The target was virion protein 6 from Enterococcus phage phiEF24C.

Target sequence: MNYPKREKVVEVSLASGTYSVFPRRLGVTTNDAMSIVNGAMKGAELPMIPVHKLADRDSELTYVNAFQIQTATENIVDVPERITSLYTKPEDETPEDEEVRLGTINNYFSLR

Starting antibody Fv: VH: EVQLVQSGAEVKKPGSSVKVSCKASGYTFSWYFIHWVRQAPGQGLEWIGEIFFLTGSKKYNQKFKDRATLTVDKSTSTAYMELSSLRSEDTAVYYCARSEIFIGPKPFGVWGQGTLVTVSS VL: DIQMTQSPSSVSASVGDRVTITCKASQSISDQLAWYQQKPGKSPKLLIYKAGTLQSGVPSRFSDSGSGTDFTLTISSLQPEDFATYFCQQSTYEPFTFGGGTKVEIK

Structure prediction before any mutation:
Amino acid sequence: MNYPKREKVVEVSLASGTYSVFPRRLGVTTNDAMSIVNGAMKGAELPMIPVHKLADRDSELTYVNAFQIQTATENIVDVPERITSLYTKPEDETPEDEEVRLGTINNYFSLR
Amino acid sequence: EVQLVQSGAEVKKPGSSVKVSCKASGYTFSWYFIHWVRQAPGQGLEWIGEIFFLTGSKKYNQKFKDRATLTVDKSTSTAYMELSSLRSEDTAVYYCARSEIFIGPKPFGVWGQGTLVTVSS
Amino acid sequence: DIQMTQSPSSVSASVGDRVTITCKASQSISDQLAWYQQKPGKSPKLLIYKAGTLQSGVPSRFSDSGSGTDFTLTISSLQPEDFATYFCQQSTYEPFTFGGGTKVEIK
């Protein structure tokens, strides 16, 4: 498979910092994720949105009050090197090690 | 408690269309998918497609893309699946099912009761 | 499309028996697998998702194992209410696909 080196996020900015919504983690398109955030900011739905503290799908998940979001923008972030370094198959890889390597990649991109 | 209630059984002729409804009740907000799955008599389950209730964004199993249409009506909390150009092999129970946006791998946690669609001349 | 191959297609068992159902994916789906129970005339009911997470209200006699391509559902001590058809389902790749089902019958 051809794994991505970068991916789209919705970045939300609050007074406390900038956080990331990963659309593929939620099983939605980037446009859908923006619609969720915009709707929550306008009070159309419950205002608590799960976000990651860093531009990394494995970073700490937290919930933010969408009424405290100042901006929401689409951005593109790098997939972390610890994941992209696994894209190259080692020369003497055993079948067991291959399963672990591919499983790690797939878990990073899996639905939440 | 969320429930999905589907429209009643239908008998259709080949070449016609059917539109099945799936009404959500209970605690509702619009951040969920409605999936459509069918089951022919004595057979397994076949995923038709999904629709994101908030935006109406949809994805289809390519097998059905030319004949299936998924829609939502937010004012009535109802999703619809329309299947056109019906043939006898479309005879099945059609289910709607809901998955939560915040629970991967998209498990179908709530199912409608099913709608039998019979296609016969 | 990902082919999901269940075996066996049916099993006859007695109350108290240990029942094991396998599901094989045609390519790695990591842990993105769910198990459903369906009784005659009823809609499917979610049992387990994300390989190992029991749905609320599902008895602890249900468990699963596996990752990648090979998955197993186990009923440790079969009860009368467990006679049903069981399906696996992958949600890693579209279209989402189900196994052919395993019917668990009274011996």

All structures and binding outcomes described here were predicted by computation, and none was measured.

The first variant changed heavy-chain I to F at position 101 and G to Y at position 104 (numbered sequentially along each chain). It was expected to be a weaker binder than the start, which remained the running best. In CDR-H3, I101 had rested against target L26, and G104 had formed a backbone-to-backbone hydrogen bond with target R112. The variant could not be placed reliably on the target, so crowding by the new rings was only a possible explanation.

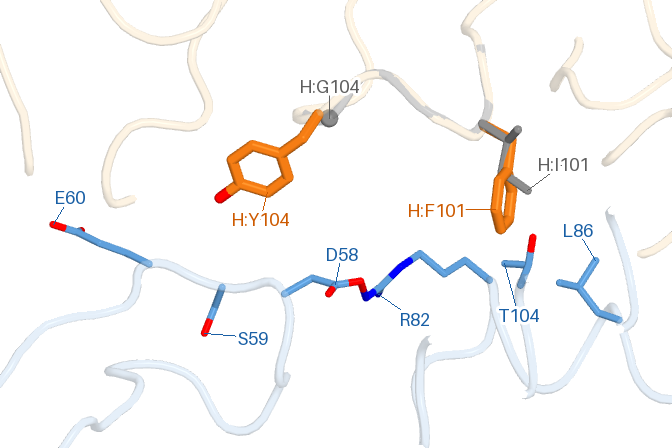
Heavy-chain I to F at position 101 and G to Y at position 104, with the old binder overlaid on the new pose, old side chains in gray, new ones in orange and target residues including D58, E60 and R82 in blue. These views use one predicted model apiece and draw its polar contacts as dashes; the text goes by what most predictions agree on, which may be fewer bonds.

Changing only heavy-chain G to E at position 104 was predicted to leave stability about the same, and the start was retained. The glutamate replaced the backbone hydrogen bond with salt bridges to target R25 and R112. Although its charge suited these arginines, hydrogen bonds from heavy-chain S30 to target E45 and from light-chain S30 to target N107 were lost, perhaps offsetting the gain.

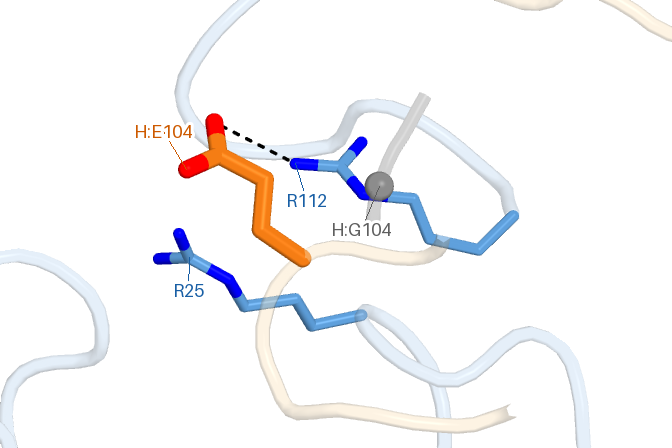
Heavy-chain G to E at position 104 near target R25 and R112, with the old binder overlaid on the new pose.

The next variant combined heavy-chain F to R at position 29, I to L at position 101 and G to E at position 104. It was predicted to stabilize the complex and became the running best. L101 kept the contact with target L26 and also reached I36, suggesting that leucine's shape fitted this hydrophobic patch. E104 paired with target R25 and lay against R112. In CDR-H1, R29 touched target L46 but lacked the phenylalanine's contact with E45, while W31 gained target I49. No single substitution could be credited.

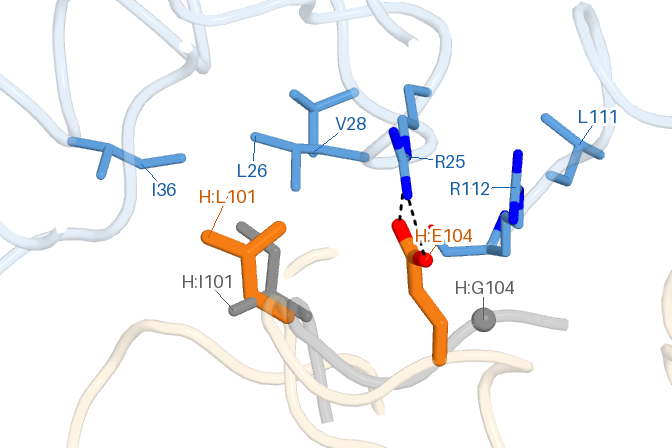
Heavy-chain I to L at position 101 and G to E at position 104, with target R25, L26, I36 and R112.

Heavy-chain S to K at position 30, together with light-chain Q to M at position 32 and E to T at position 94, was expected to hurt slightly. The lysine gave up the serine's hydrogen bonds to target E45 and made no lasting contact, despite its complementary charge. Light-chain M32 stayed against target R112 and added S110, whereas light-chain T94 lost target L111. The losses around E45 may have outweighed the additions.

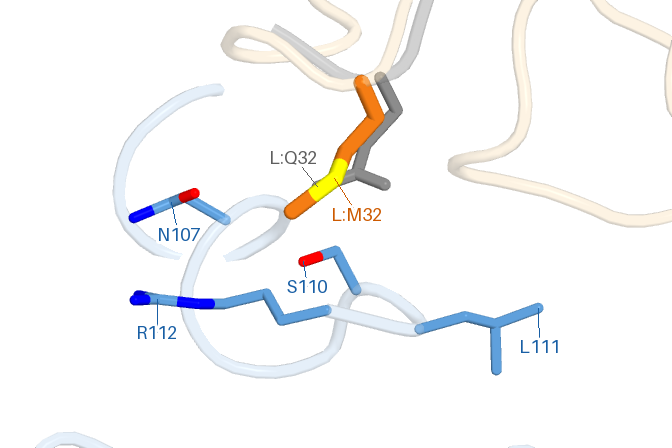
Light-chain Q to M at position 32, with target N107, S110, L111 and R112.

A variant carrying heavy-chain Y to V at position 27, R to Y at position 29 and T to Y at position 55 was predicted to destabilize the complex greatly. Y27 had made no persistent contact, R29 had touched target L46, and T55 had hydrogen-bonded to target D32. Replacing that small polar partner with a large ring was a plausible cause, but no dependable binding geometry emerged and the substitutions could not be separated.

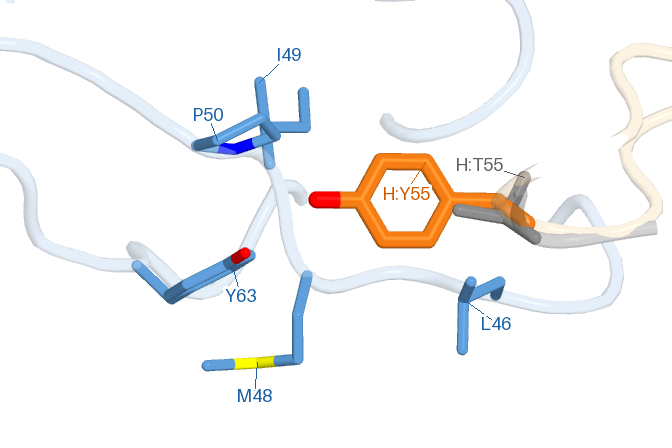
Heavy-chain T to Y at position 55 near target L46, I49, P50 and Y63, with the old binder overlaid on the new pose.

With heavy-chain F to I at position 52 alone, the antibody was expected to be a much weaker binder. The ring of this CDR-H2 residue had covered target V28 and the helical residues D32 and I36. The variant's placement was uncertain, but a shorter, branched side chain probably could not span the same surface. Hydrophobicity alone did not appear sufficient here.

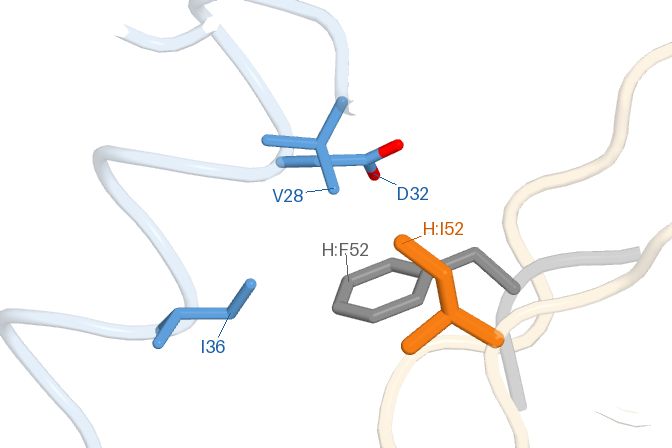
Heavy-chain F to I at position 52, with target V28, D32 and I36.

Pairing heavy-chain L to T at position 54 with F to V at position 102 was expected to hurt severely. L54 had lain against target S35 and I36, and F102 against target L26 and P50. Both substitutions removed nonpolar surface from the interface, a likely cost, although the model was too uncertain to show new contacts.

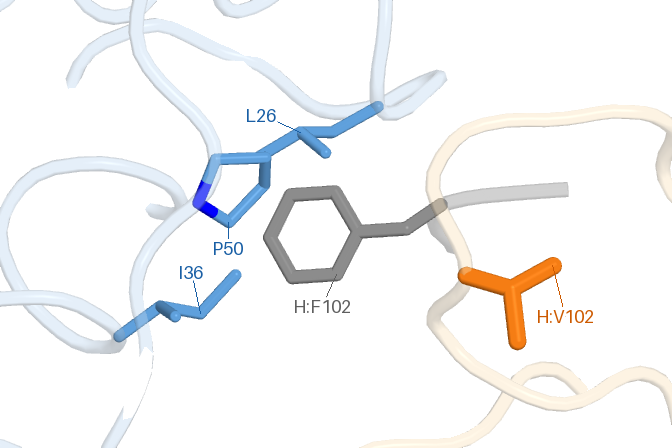
Heavy-chain F to V at position 102, with target L26, I36 and P50.

Heavy-chain W to Y at position 31 and light-chain Q to Y at position 32 together made little difference to predicted stability and were not kept. W31 had contacted target I36, A40, E45 and I49. Its replacement lost I49 but hydrogen-bonded to the backbone of I36 and A40. Light-chain Y32 kept the contact with target R112 and added a hydrogen bond to it. New polar contacts seemed roughly to balance the lost packing.

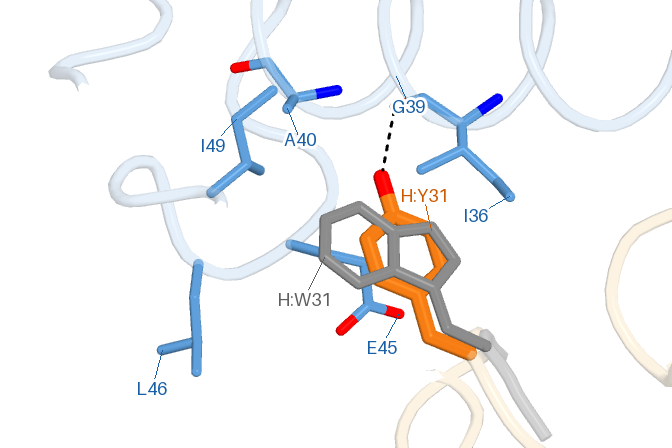
Heavy-chain W to Y at position 31, with target I36, A40, E45 and I49.

When heavy-chain W to Y at position 31 and F to W at position 52 were combined with light-chain Q to A at position 32, a large destabilization was predicted. The original residues had contacted the target around I36, D32 and R112, respectively, and no trustworthy arrangement was obtained for their replacements. Since Y31 had been tolerated in the preceding variant, suspicion fell on the bulkier W52 or the truncated light-chain side chain.

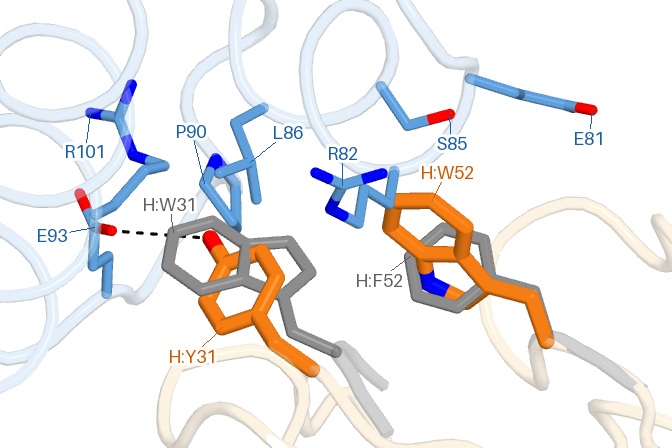
Heavy-chain W to Y at position 31 and F to W at position 52 near target R82, S85 and L86, with the old binder overlaid on the new pose.

Another variant joined heavy-chain R to S at position 29 and T to N at position 55 with light-chain E to V at position 94. It was expected to be a far weaker binder. Heavy-chain R29 had touched target L46, heavy-chain T55 had hydrogen-bonded to target D32, and light-chain E94 had touched target L111. The new interface could not be defined. Both variants lacking T55 thus fared very poorly, which suggested, without proving, that its fit against D32 mattered.

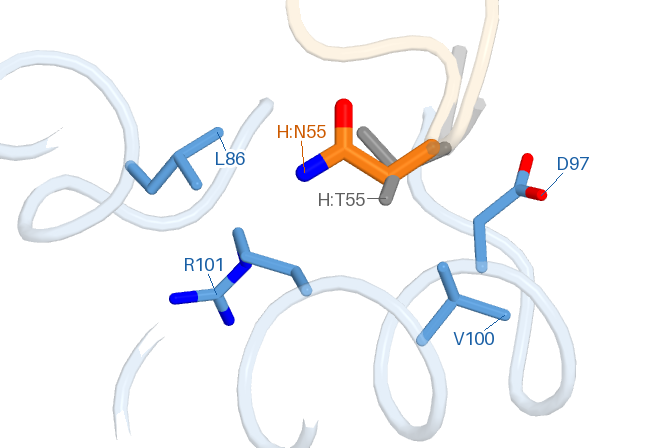
Heavy-chain T to N at position 55 near target L86, D97, V100 and R101, with the old binder overlaid on the new pose.

Heavy-chain L to F at position 54 was expected to help slightly, and this variant became the running best. The phenylalanine contacted target S35 and I36, just as the leucine had. With the partners unchanged, the small gain may have come from a broader ring covering the helix surface more fully.

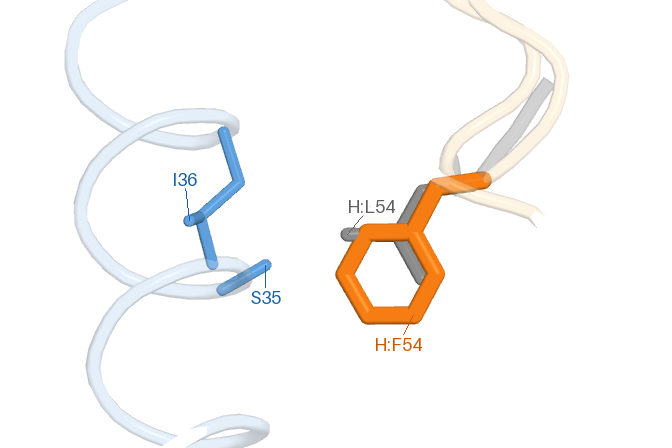
Heavy-chain L to F at position 54, with target S35 and I36.

Substituting heavy-chain R to Y at position 29 and W to Y at position 31, along with light-chain E to L at position 94, was predicted to destabilize the complex. In the running best, R29 touched both target E45 and L46, whereas Y29 reached only L46. Y31 hydrogen-bonded to the backbone of target I36 but lost A40 and I49. Light-chain L94 met target L111 more fully than the glutamate had, yet light-chain F96 lost that contact. Reduced packing by CDR-H1 may therefore have gone uncompensated.

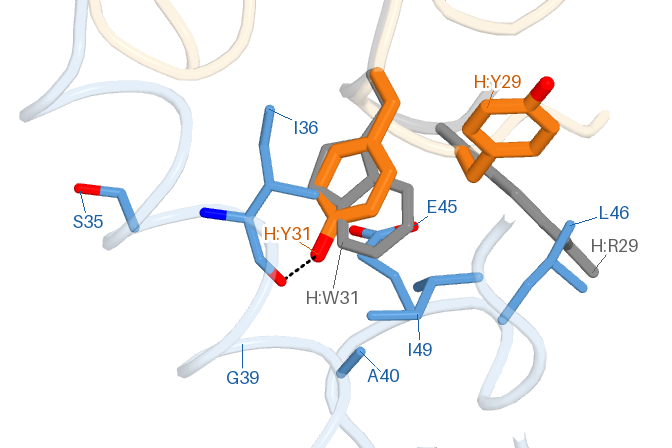
Heavy-chain R to Y at position 29 and W to Y at position 31, with target I36, A40, E45, L46 and I49.

Heavy-chain F to I at position 102 with light-chain S to E at position 91 gave a variant expected to be a weaker binder. I102 kept target P50 and made a backbone hydrogen bond to target Y63, but no longer reached L26. Light-chain E91 formed a salt bridge with target R112, where the serine had only grazed L111. The antibody also shifted, and heavy-chain W31 lost target E45 and I49. The added charge pair apparently did not make up for the disturbed packing.

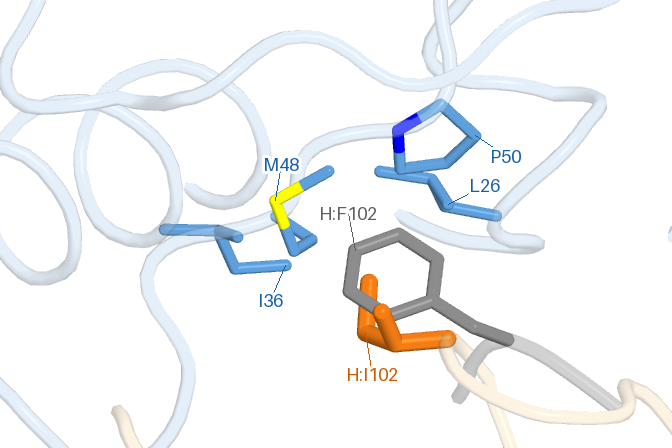
Heavy-chain F to I at position 102, with target L26, I36, M48 and P50.

Heavy-chain P to G at position 105 and light-chain Y to S at position 93 were together predicted to stabilize the complex, and both entered the running best. P105 had made no sustained contact, and G105 only brushed target R112. Light-chain Y93 had touched target N106 and hydrogen-bonded to N107, whereas its replacement merely skimmed L111. Light-chain S30 gained a contact with target N107. These contacts did not explain the improvement, although a more flexible CDR-H3 or a less bulky CDR-L3 might have eased the fit.

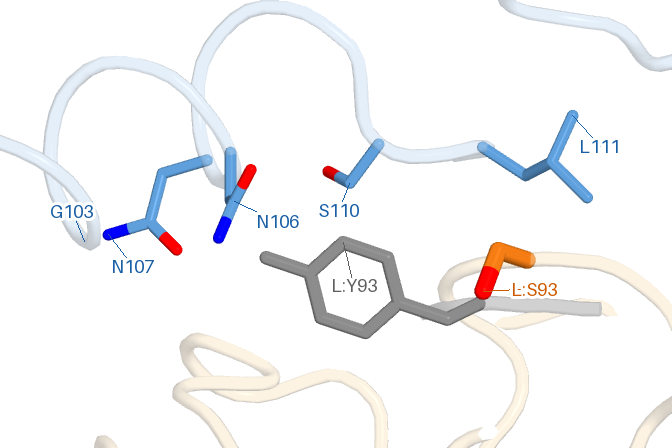
Light-chain Y to S at position 93, with target N106, N107, S110 and L111.

Reverting heavy-chain F to L at position 54 while changing F to M at position 102 was expected to hurt greatly. L54 still contacted target S35 and I36. M102 kept target P50 and gained a backbone hydrogen bond to R112, but lost L26. The salt bridge between heavy-chain E104 and target R25 also disappeared. Because leucine and phenylalanine had differed only slightly at position 54, removal of the ring at position 102 was the likelier main cause.

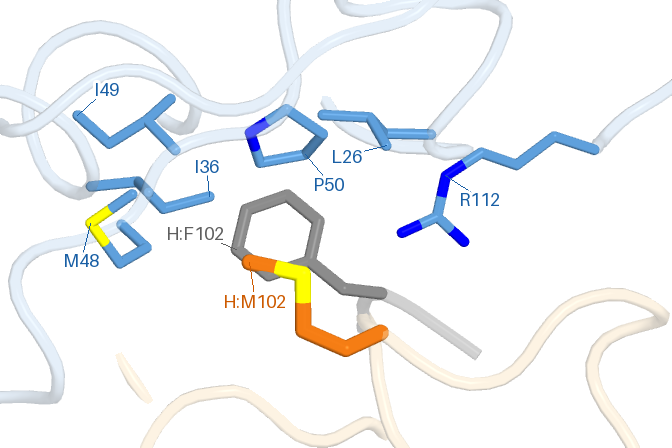
Heavy-chain F to M at position 102, with target L26, P50 and R112.

For heavy-chain R to F at position 29 plus F to L at position 33, the prediction was a destabilized complex. R29 had contacted target E45 and L46, and F33 had lain over target G27 and V28. Neither replacement stayed in contact, and heavy-chain S30 lost its hydrogen bonds to target E45. CDR-H1 appeared to have loosened, possibly because leucine could not cover the target loop as a flat ring did.

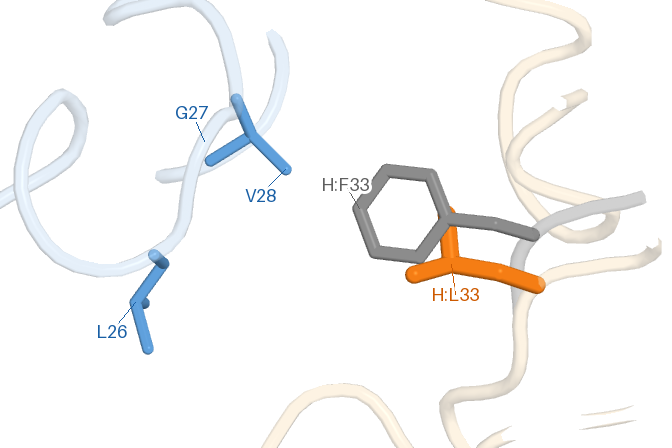
Heavy-chain F to L at position 33, with target L26, G27 and V28.

On its own, heavy-chain R to Y at position 29 was expected neither to help nor to hurt appreciably, so R29 was retained. The tyrosine kept target L46 and lost E45, suggesting that a positive charge was not essential here. Heavy-chain E104 switched its salt bridge from target R25 to R112 with no evident net cost.

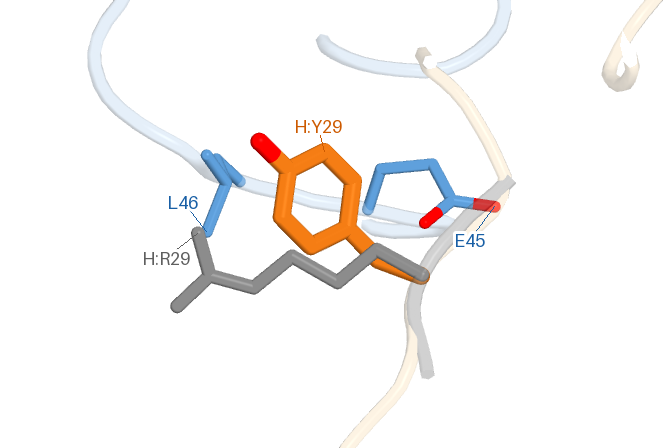
Heavy-chain R to Y at position 29, with target E45 and L46.

Heavy-chain W to Y at position 31 and light-chain Q to Y at position 32 were then applied to the current running best, where they were predicted to destabilize the complex. Y31 again traded packing against target A40 and I49 for hydrogen bonds to the target backbone. Light-chain Y32 hydrogen-bonded to target N107, S110 and R112, where the glutamine had made only glancing contacts. Elsewhere, heavy-chain F52 lost target D32 and light-chain S28 lost its hydrogen bond to target N107. The same pair had been neutral earlier, so its effect seemed to depend on the surrounding sequence.

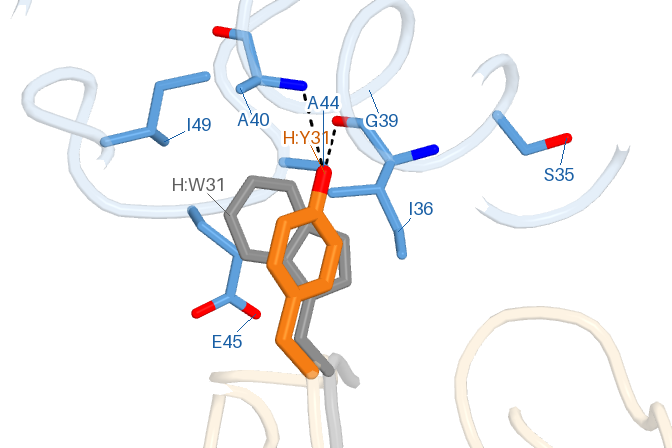
Heavy-chain W to Y at position 31, with target I36, A40, A44, E45 and I49.

A variant with heavy-chain K to L at position 59 and F to Y at position 102 was expected to be a much weaker binder. Leucine could not replace the lysine's hydrogen bond to the backbone of target G27. Y102 still contacted target L26 and P50, but brought a hydroxyl to a nonpolar site, and heavy-chain W31 lost target I49. Either the missing donor or the added polarity could have been responsible.

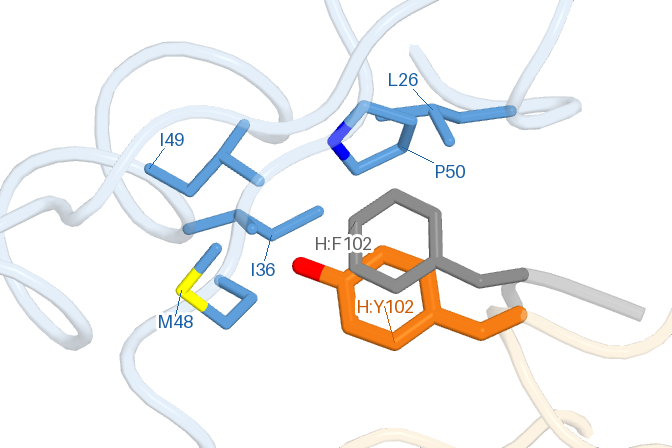
Heavy-chain F to Y at position 102, with target L26, I36, I49 and P50.

The best design overall carried heavy-chain F to R at position 29, L to F at position 54, I to L at position 101, G to E at position 104 and P to G at position 105, with light-chain Y to S at position 93. It was expected to be a far stronger binder than the start, and its interface was modelled with confidence.

Final antibody Fv: VH: EVQLVQSGAEVKKPGSSVKVSCKASGYTRSWYFIHWVRQAPGQGLEWIGEIFFFTGSKKYNQKFKDRATLTVDKSTSTAYMELSSLRSEDTAVYYCARSELFIEGKPFGVWGQGTLVTVSS VL: DIQMTQSPSSVSASVGDRVTITCKASQSISDQLAWYQQKPGKSPKLLIYKAGTLQSGVPSRFSDSGSGTDFTLTISSLQPEDFATYFCQQSTSEPFTFGGGTKVEIK

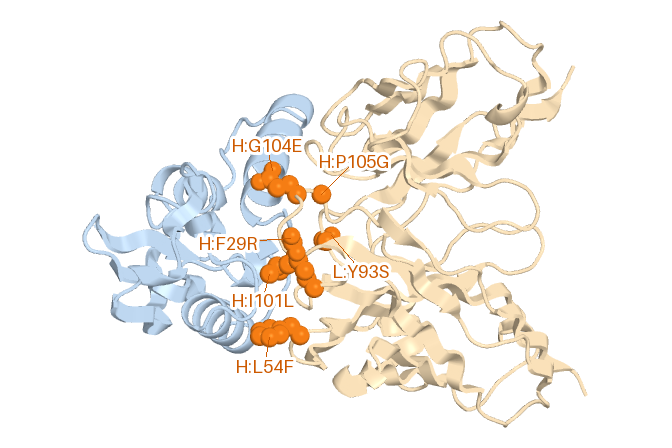
The whole final complex, with the target in pale blue, the antibody in pale orange and side chains that differ from the start as orange spheres.

Against this target, the predictions favored a largely aromatic heavy-chain surface. It comprised W31 against target I36, A40, E45 and I49, F33 over target G27 and V28, F52 and F54 along the target helix from D32 to I36, L101 against target L26 and I36, and F102 against target L26 and P50. Around this core they favored small hydrogen-bonding residues facing acids, namely heavy-chain S30 at target E45 and heavy-chain T55 and S57 at target D32. Heavy-chain K59 supplied a donor for the backbone of target G27, and heavy-chain E104, neutral in effect by itself, complemented target R25 and R112. Light-chain S28, S30, T92 and F96 engaged target N107, S110 and L111. Glycine at heavy-chain position 105 and serine at light-chain position 93 were favored as a pair, while heavy-chain position 29 accepted arginine or tyrosine.

The clearest substitution to avoid was heavy-chain F to I at position 52. Every variant that replaced heavy-chain F102 or T55 was also disfavored, as were those replacing F33 or K59, although none of these was changed in isolation. Tyrosine at heavy-chain position 31 never appeared in an improved variant. In general, the predictions did not reward extra hydrogen bonds or salt bridges gained at the expense of the aromatic packing.